# Design review: a minibinder for a Bacteroidota Cro/C1-type protein

The target is a Cro/C1-type helix-turn-helix DNA-binding domain-containing protein from Bacteroidota, and the sequence used may be one domain of it.

Target sequence: MTRLGEYLYSKSINQSEIARKTGYSRARINQLCNNEKTRLEAKELYKIFLAIGVNPGEEFNKLYFDVKLSPDTSKKSDSTKNTEGESLA

Starting design, a 91-residue minibinder: SNLSRRQRRALVSAAINIIMRFLAVNPGDGDEEVEEEPEVNRMMRRDLRQLGVSKRDLIRYSIIAATTFVQNGFITRRQARRALRYIRRQL

In silico complex, binder last:
Amino acid sequence: MTRLGEYLYSKSINQSEIARKTGYSRARINQLCNNEKTRLEAKELYKIFLAIGVNPGEEFNKLYFDVKLSPDTSKKSDSTKNTEGESLA
Amino acid sequence: SNLSRRQRRALVSAAINIIMRFLAVNPGDGDEEVEEEPEVNRMMRRDLRQLGVSKRDLIRYSIIAATTFVQNGFITRRQARRALRYIRRQL
């Protein structure tokens, strides 16, 4: 499962319901949830988050960006990004 | 005063929300002029008030969020440019 797939599964959210509420096909929703090579677009995730009633910016940040990007980018010491996308301290 | 770590986290989340909302209602990535998105403007005004941050800080973090979106394949560079152009014009 993709990160989105695991997220929706952990919340017991029906993929068919998501497809119905967002207007995306069931095949697309399934692909986003199960195919890790699928490109997930920001607008798709935004509509999915709205469909399940969560704040998209907050959930997106928790799921994909993590707070570490915010502190590091506001204060640089060596490199601009230093590849902090994966590490949390 | 400077932004706290918690303010920065909330500001990144707010910036993500603004960009995603803008692109959800303006899905094209061309040079089409977006006149006004009242809900996006309302979100930005509310974020400035609730977070106690400057317009400059919101723009800065919108750039960071858009750049991260592009780098991770969530949006195209044209989509990012279009959203940031709107945000700068409205703020």

All structures and binding effects here are model predictions, and experiments might show something different.

The binder's first helix lies across two target helices, placing Ile16 against target Gly57, Phe60, Asn61 and Phe65, and Met20, Arg21 and Ala24 around target Tyr46. Its third helix brings Phe69 to target Phe60 and Phe65. In the loop that follows, binder Gly73 and Phe74 make backbone hydrogen bonds to target Arg39 and Ala42, respectively.

Every mutation is in the binder. Each candidate is built on, and compared with, the working design, meaning the best design so far.

## The third helix and nearby positions

The first candidate changes arginine 5 to alanine in the first helix and arginine 60 to lysine in the third. Neither arginine has a lasting target contact. The prediction is essentially unchanged. Although the pose shifts, neither replacement engages the target, and both are set aside.

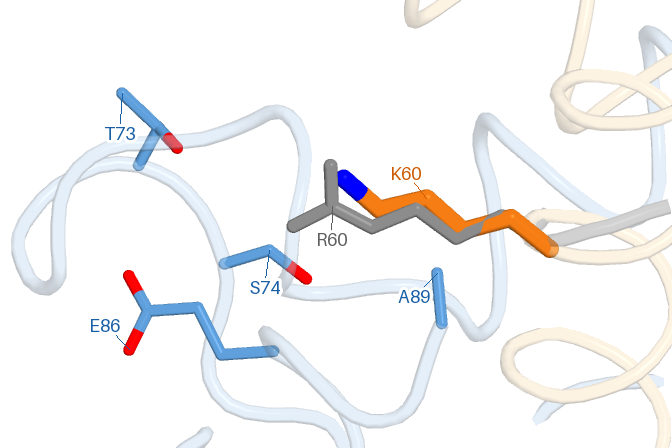
Arginine 60 to lysine, with the old side chain gray, the new one orange, and target Thr73, Ser74, Glu86 and Ala89 blue. Here and below, any dashes link polar atoms that lie close in one sampled model; the text counts only contacts that most of the models share.

Phenylalanine 69 to tyrosine alters the ring resting on target Phe60 and Phe65, while glycine 73 to tryptophan alters the loop residue bonded to target Arg39. Together they bring a large predicted loss, and no reliable pose emerges. A buried hydroxyl or a crowded loop could be responsible.

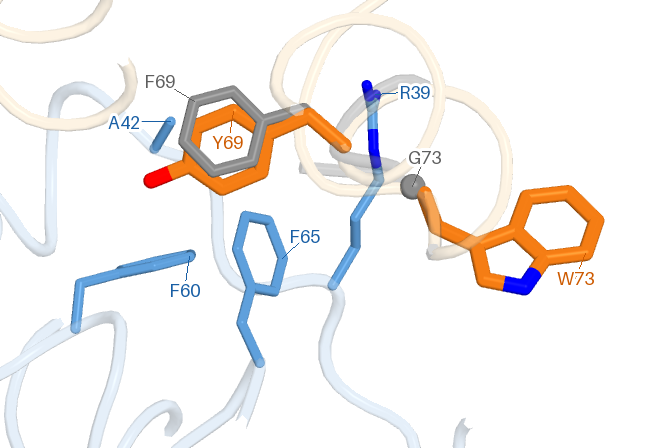
Phenylalanine 69 to tyrosine and glycine 73 to tryptophan, overlaid on the earlier pose by target Arg39, Phe60 and Phe65.

Tyrosine 61 to histidine replaces a third-helix ring that leans on target Ser70. The candidate comes out about level and is not kept. The binder moves and His61 finds no steady partner, suggesting that the tyrosine contact is worth little.

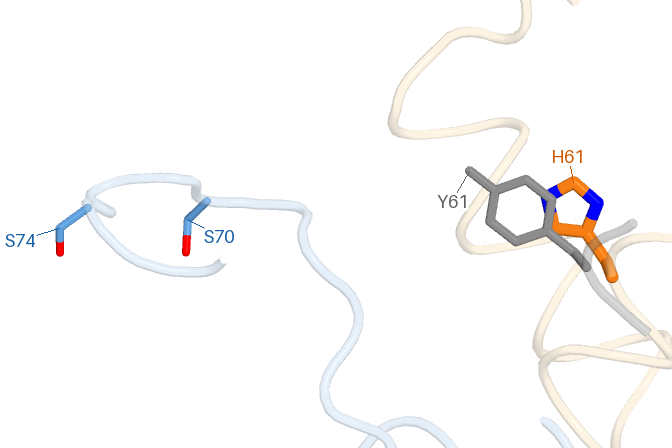
Tyrosine 61 to histidine near target Ser70 and Ser74.

Tyrosine 61 to arginine, beside target Ser70, is paired with phenylalanine 69 to asparagine, against target Phe60 and Phe65. This is a far poorer predicted binder, with an uncertain placement. Trading an aromatic ring for a small polar amide is a plausible cause, though the arginine may contribute.

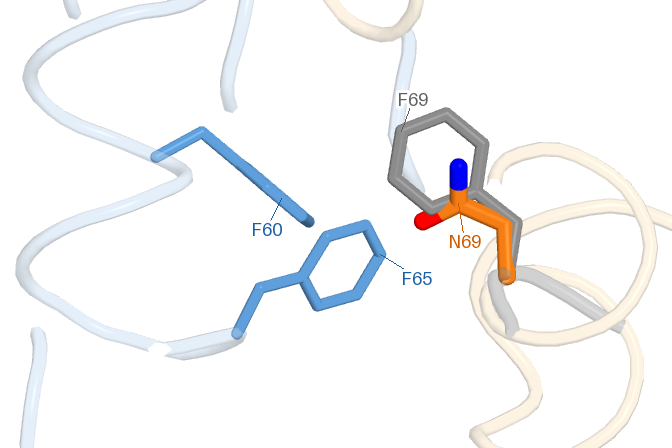
Phenylalanine 69 to asparagine, overlaid on the earlier pose by target Phe60 and Phe65.

Proline 27 to tryptophan changes a loop residue that grazes target Lys43, and phenylalanine 69 to tryptophan enlarges the ring on target Phe60 and Phe65. The pair comes out behind in the prediction. Without a dependable pose, crowding at position 69 cannot be told apart from a disturbed loop.

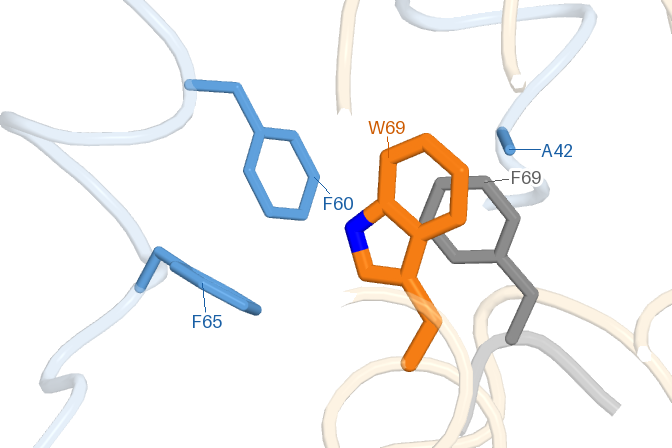
Phenylalanine 69 to tryptophan beside target Ala42, Phe60 and Phe65.

Tyrosine 61 to glutamine swaps the ring on target Ser70 for a flexible amide. The result is a predicted gain, and it becomes the working design. Gln61 hydrogen-bonds to the backbone of target Leu69, binder Val12 and Ile16 also reach that leucine, and binder Ile64 meets target Pro71. These contacts may outweigh those that binder Ser13 and Ile16 lose with target Asn61.

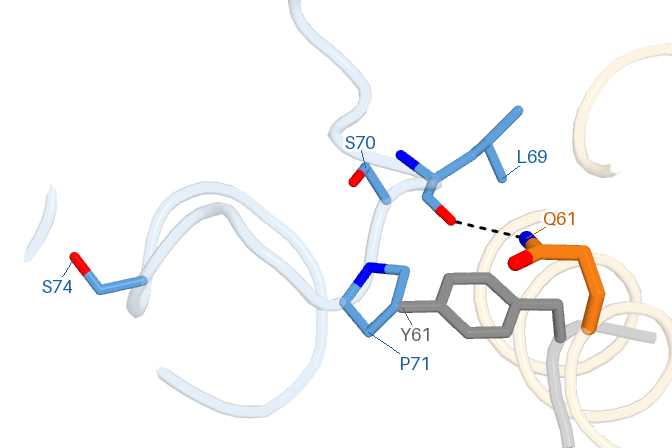
Tyrosine 61 to glutamine with target Leu69, Ser70 and Pro71.

## The face of the first helix

Leucine 23 to methionine changes a residue that only brushes target Lys43. The candidate is superior by the score and is carried forward. Met23 settles against target Ala42, perhaps because an unbranched chain reaches it more easily. The contacts with target Leu69 disappear, including the bond from binder Gln61, so they seem dispensable.

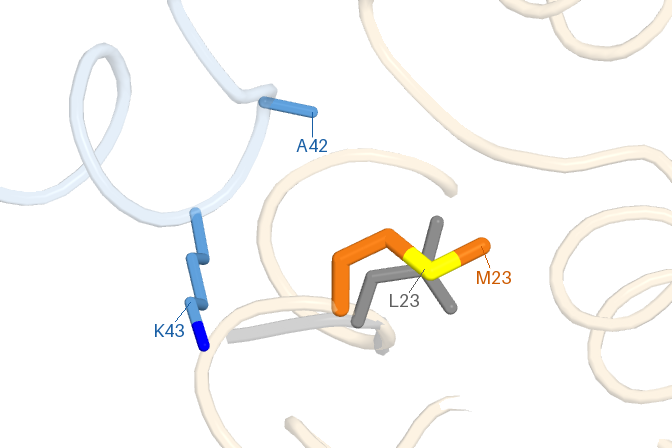
Leucine 23 to methionine beside target Ala42 and Lys43.

Arginine 21 to proline replaces a side chain lying against target Tyr46. A large predicted loss follows, and the binder cannot be placed reliably. Proline lacks the backbone hydrogen needed within a helix, so it probably distorts this face as well as removing a contact.

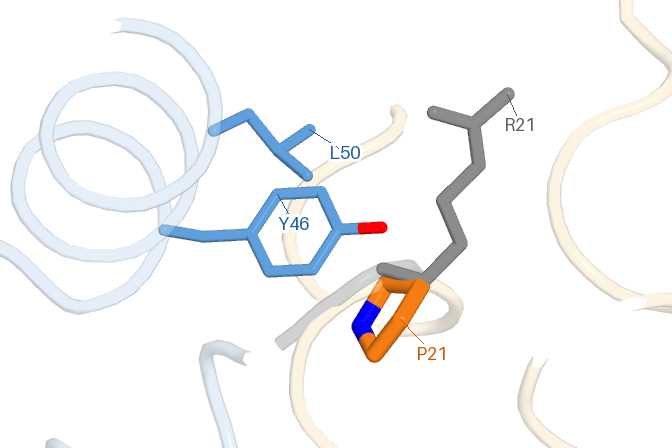
Arginine 21 to proline near target Tyr46 and Leu50.

Isoleucine 16 to glutamate changes a residue that now covers target Gly57 and Phe60. The candidate falls far behind in the prediction. No trustworthy pose remains, likely because burying a carboxylate on this nonpolar patch is costly.

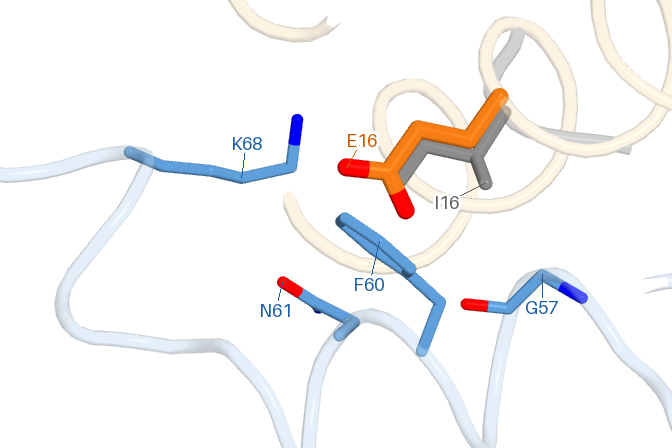
Isoleucine 16 to glutamate, overlaid on the earlier pose by target Gly57, Phe60 and Asn61.

## The end of the third helix and its loop

Glycine 73 to asparagine comes with phenylalanine 74 to valine. The glycine bonds to target Arg39, and the ring sits among target Leu40, Ala42, Phe60 and Tyr64. The pair is far inferior by the score. In a shifted pose, both backbone bonds survive and Asn73 adds contacts with target Arg39, but Val74 misses target Leu40 and Phe60. An underfilled pocket is a likely reason, though neither mutation is tested alone.

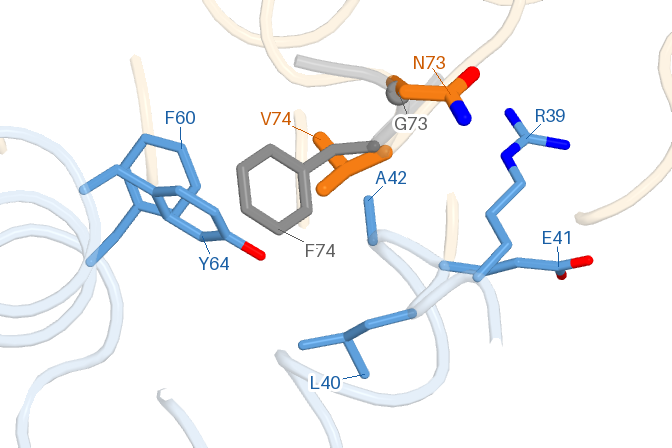
Glycine 73 to asparagine and phenylalanine 74 to valine among target Arg39, Leu40, Ala42, Phe60 and Tyr64.

Phenylalanine 74 to glutamate, in the same pocket, is combined with asparagine 17 to serine in the first helix, where the asparagine hydrogen-bonds to target Asn55 and the backbone of target Gly57. The predicted loss is large and the pose is unresolved. Charge in a hydrophobic pocket and the shorter reach of serine could both matter.

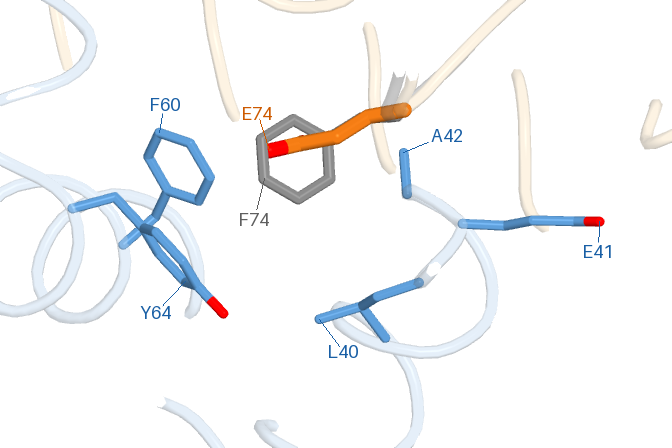
Phenylalanine 74 to glutamate, overlaid on the earlier pose by target Leu40, Ala42, Phe60 and Tyr64.

Asparagine 72 to isoleucine alters the end of the third helix, which touches target Val67. The prediction is roughly a tie, so the working design stays. As the pose shifts, Ile72 meets target Tyr64 and the first helix picks up contacts with target Glu58 and Leu69, with no evident net benefit.

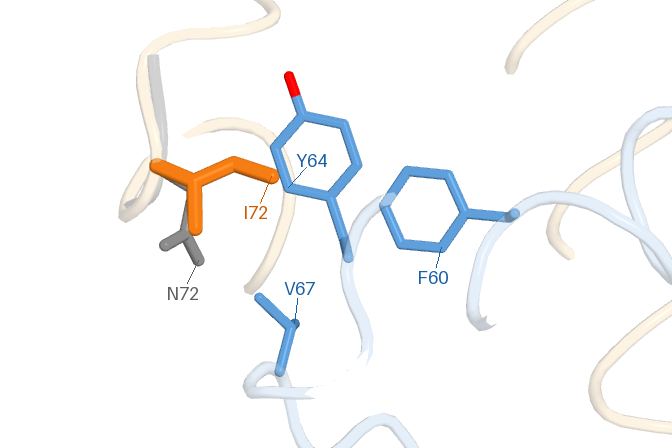
Asparagine 72 to isoleucine, overlaid in the new pose by target Phe60, Tyr64 and Val67.

Phenylalanine 74 to isoleucine changes only the ring held among target Leu40, Ala42, Phe60 and Tyr64. It yields a much poorer predicted binder. Ile74 keeps the backbone bond and most neighbors but loses target Phe60, and binder Phe69 leaves target Ala42 as the pose moves. Hydrophobicity alone seems insufficient without the ring's reach and flat shape.

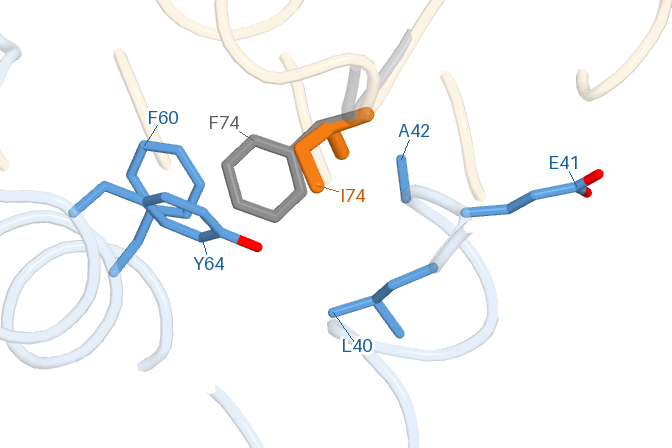
Phenylalanine 74 to isoleucine, overlaid in the new pose by target Leu40, Ala42, Phe60 and Tyr64.

## Around target Ala42, Gly57 and Phe60

Methionine 23 to arginine replaces the side chain resting on target Ala42. The candidate is inferior by the score. Arg23 lies close to target Lys43, and the two positive charges probably repel.

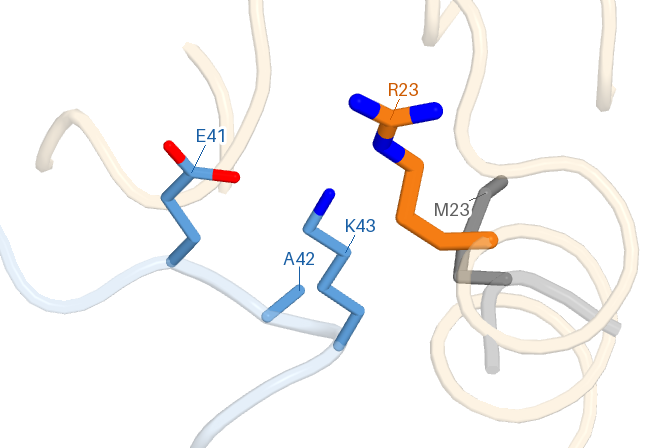
Methionine 23 to arginine near target Glu41, Ala42 and Lys43.

Serine 13 to leucine enlarges a first-helix residue set against target Gly57 and Glu58. It comes out far behind in the prediction. Leu13 keeps both neighbors and binder Ile16 regains target Asn61, so the contacts do not explain the result. The space may simply suit a small residue.

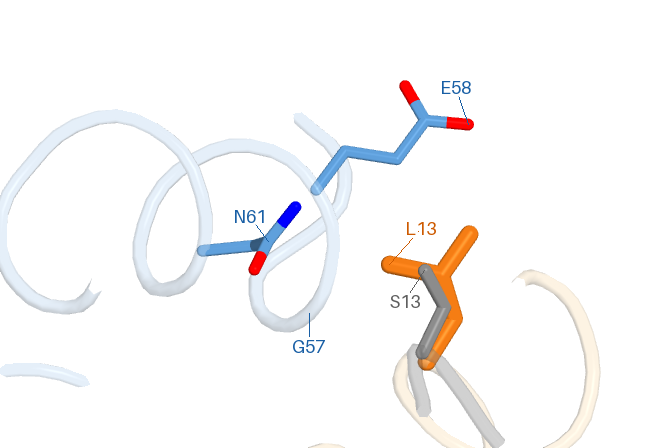
Serine 13 to leucine, overlaid in the new pose by target Gly57, Glu58 and Asn61.

Phenylalanine 74 to tyrosine adds a hydroxyl to the ring among target Leu40, Ala42, Phe60 and Tyr64. This gives a predicted loss, milder than with isoleucine. Tyr74 retains the backbone bond and target Phe60, but the pose shifts and contact with target Tyr64 goes. The pocket appears to suit the ring while accommodating its polar tip poorly.

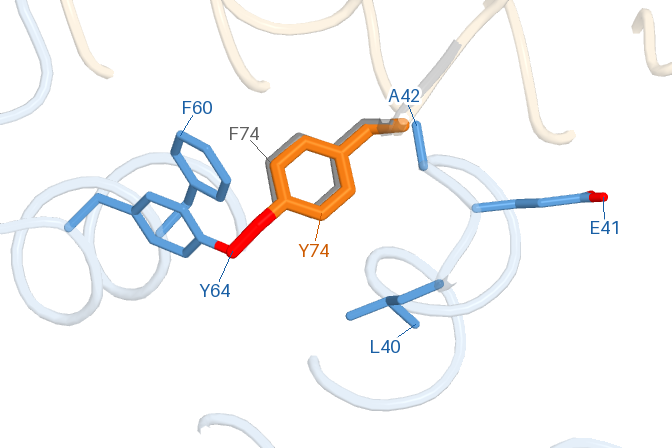
Phenylalanine 74 to tyrosine, overlaid in the new pose by target Leu40, Ala42, Phe60 and Tyr64.

Isoleucine 16 to threonine revisits the residue over target Gly57 and Phe60. By the score it is far inferior. Thr16 touches the same residues, so the reason may lie in its smaller, more polar surface, consistent with the glutamate result.

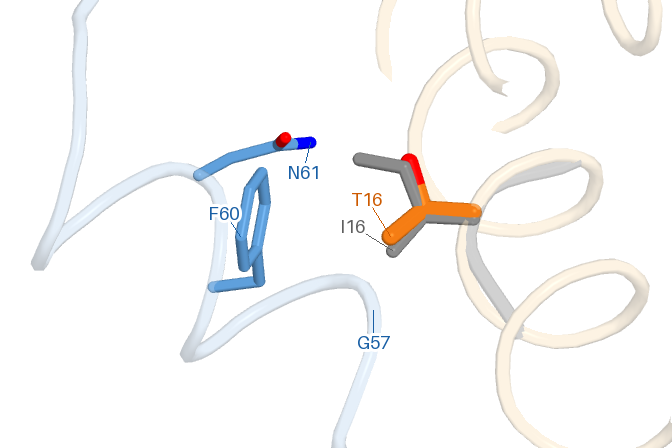
Isoleucine 16 to threonine, overlaid in the new pose by target Gly57, Phe60 and Asn61.

Methionine 20 to tryptophan changes the side chain tucked among target Leu45, Tyr46 and Pro56. The outcome is a large predicted loss, with no convincing pose. A rigid indole is probably too bulky for a recess that flexible methionine can fit.

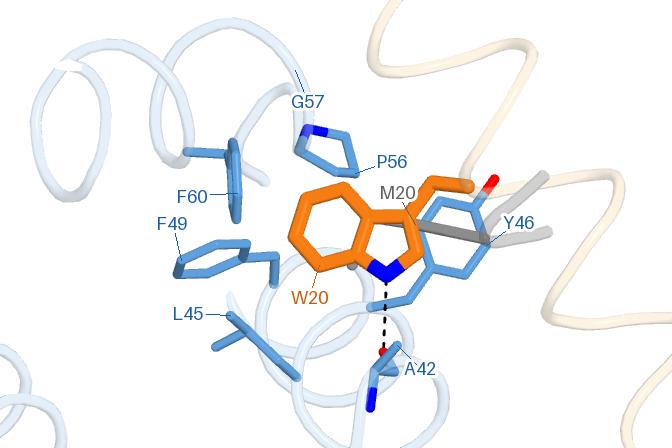
Methionine 20 to tryptophan among target Leu45, Tyr46, Phe49, Pro56 and Phe60.

Isoleucine 16 to phenylalanine, over target Gly57 and Phe60, is joined by alanine 24 to valine, against target Tyr46. The candidate comes out ahead in the prediction, and both mutations are kept. Phe16 contacts target Phe60, Asn61 and Phe65, while Val24 spans target Lys43 and Tyr46. Binder Met20 loses target Leu45, and binder Phe69 loses target Ala42. Fuller nonpolar packing may explain the gain, but neither mutation can be credited separately.

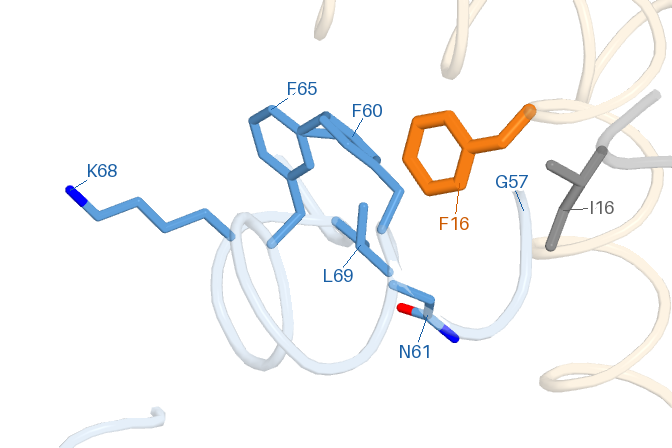
Isoleucine 16 to phenylalanine with target Gly57, Phe60, Asn61 and Phe65.

## The whole interface

The best design carries tyrosine 61 to glutamine, leucine 23 to methionine, isoleucine 16 to phenylalanine and alanine 24 to valine. It is a far better predicted binder than the start, and its interface is modelled with confidence.

Final sequence: SNLSRRQRRALVSAAFNIIMRFMVVNPGDGDEEVEEEPEVNRMMRRDLRQLGVSKRDLIRQSIIAATTFVQNGFITRRQARRALRYIRRQL

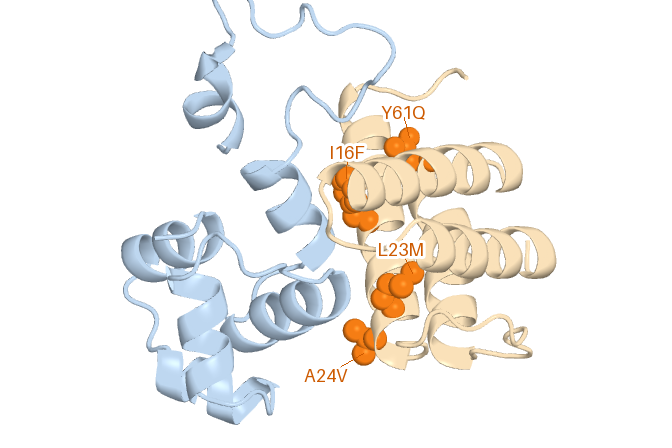
The final complex, with the target pale blue, the binder pale orange and side chains that differ from the start as orange spheres.

The predictions favor a hydrophobic core around target Phe60, supplied by phenylalanines at binder positions 16, 69 and 74. Position 74 prefers phenylalanine to isoleucine or tyrosine, and position 16 favors a large nonpolar side chain. The case for Phe69 is less direct, since it is only mutated alongside other positions. Around target Tyr46, the favored binder has flexible Met20, helix-compatible Arg21 and compact Val24.

The favored design also keeps hydrogen bonds from binder Asn17 to target Asn55 and Gly57, and from the backbone of binder Gly73 and Phe74 to target Arg39 and Ala42. Elsewhere on the binder, the predictions prefer small serine at 13, uncharged methionine at 23 and glutamine at 61. They disfavor charged or polar groups in the core, extra bulk at 13 or 20, proline within the first helix, and positive charge beside target Lys43.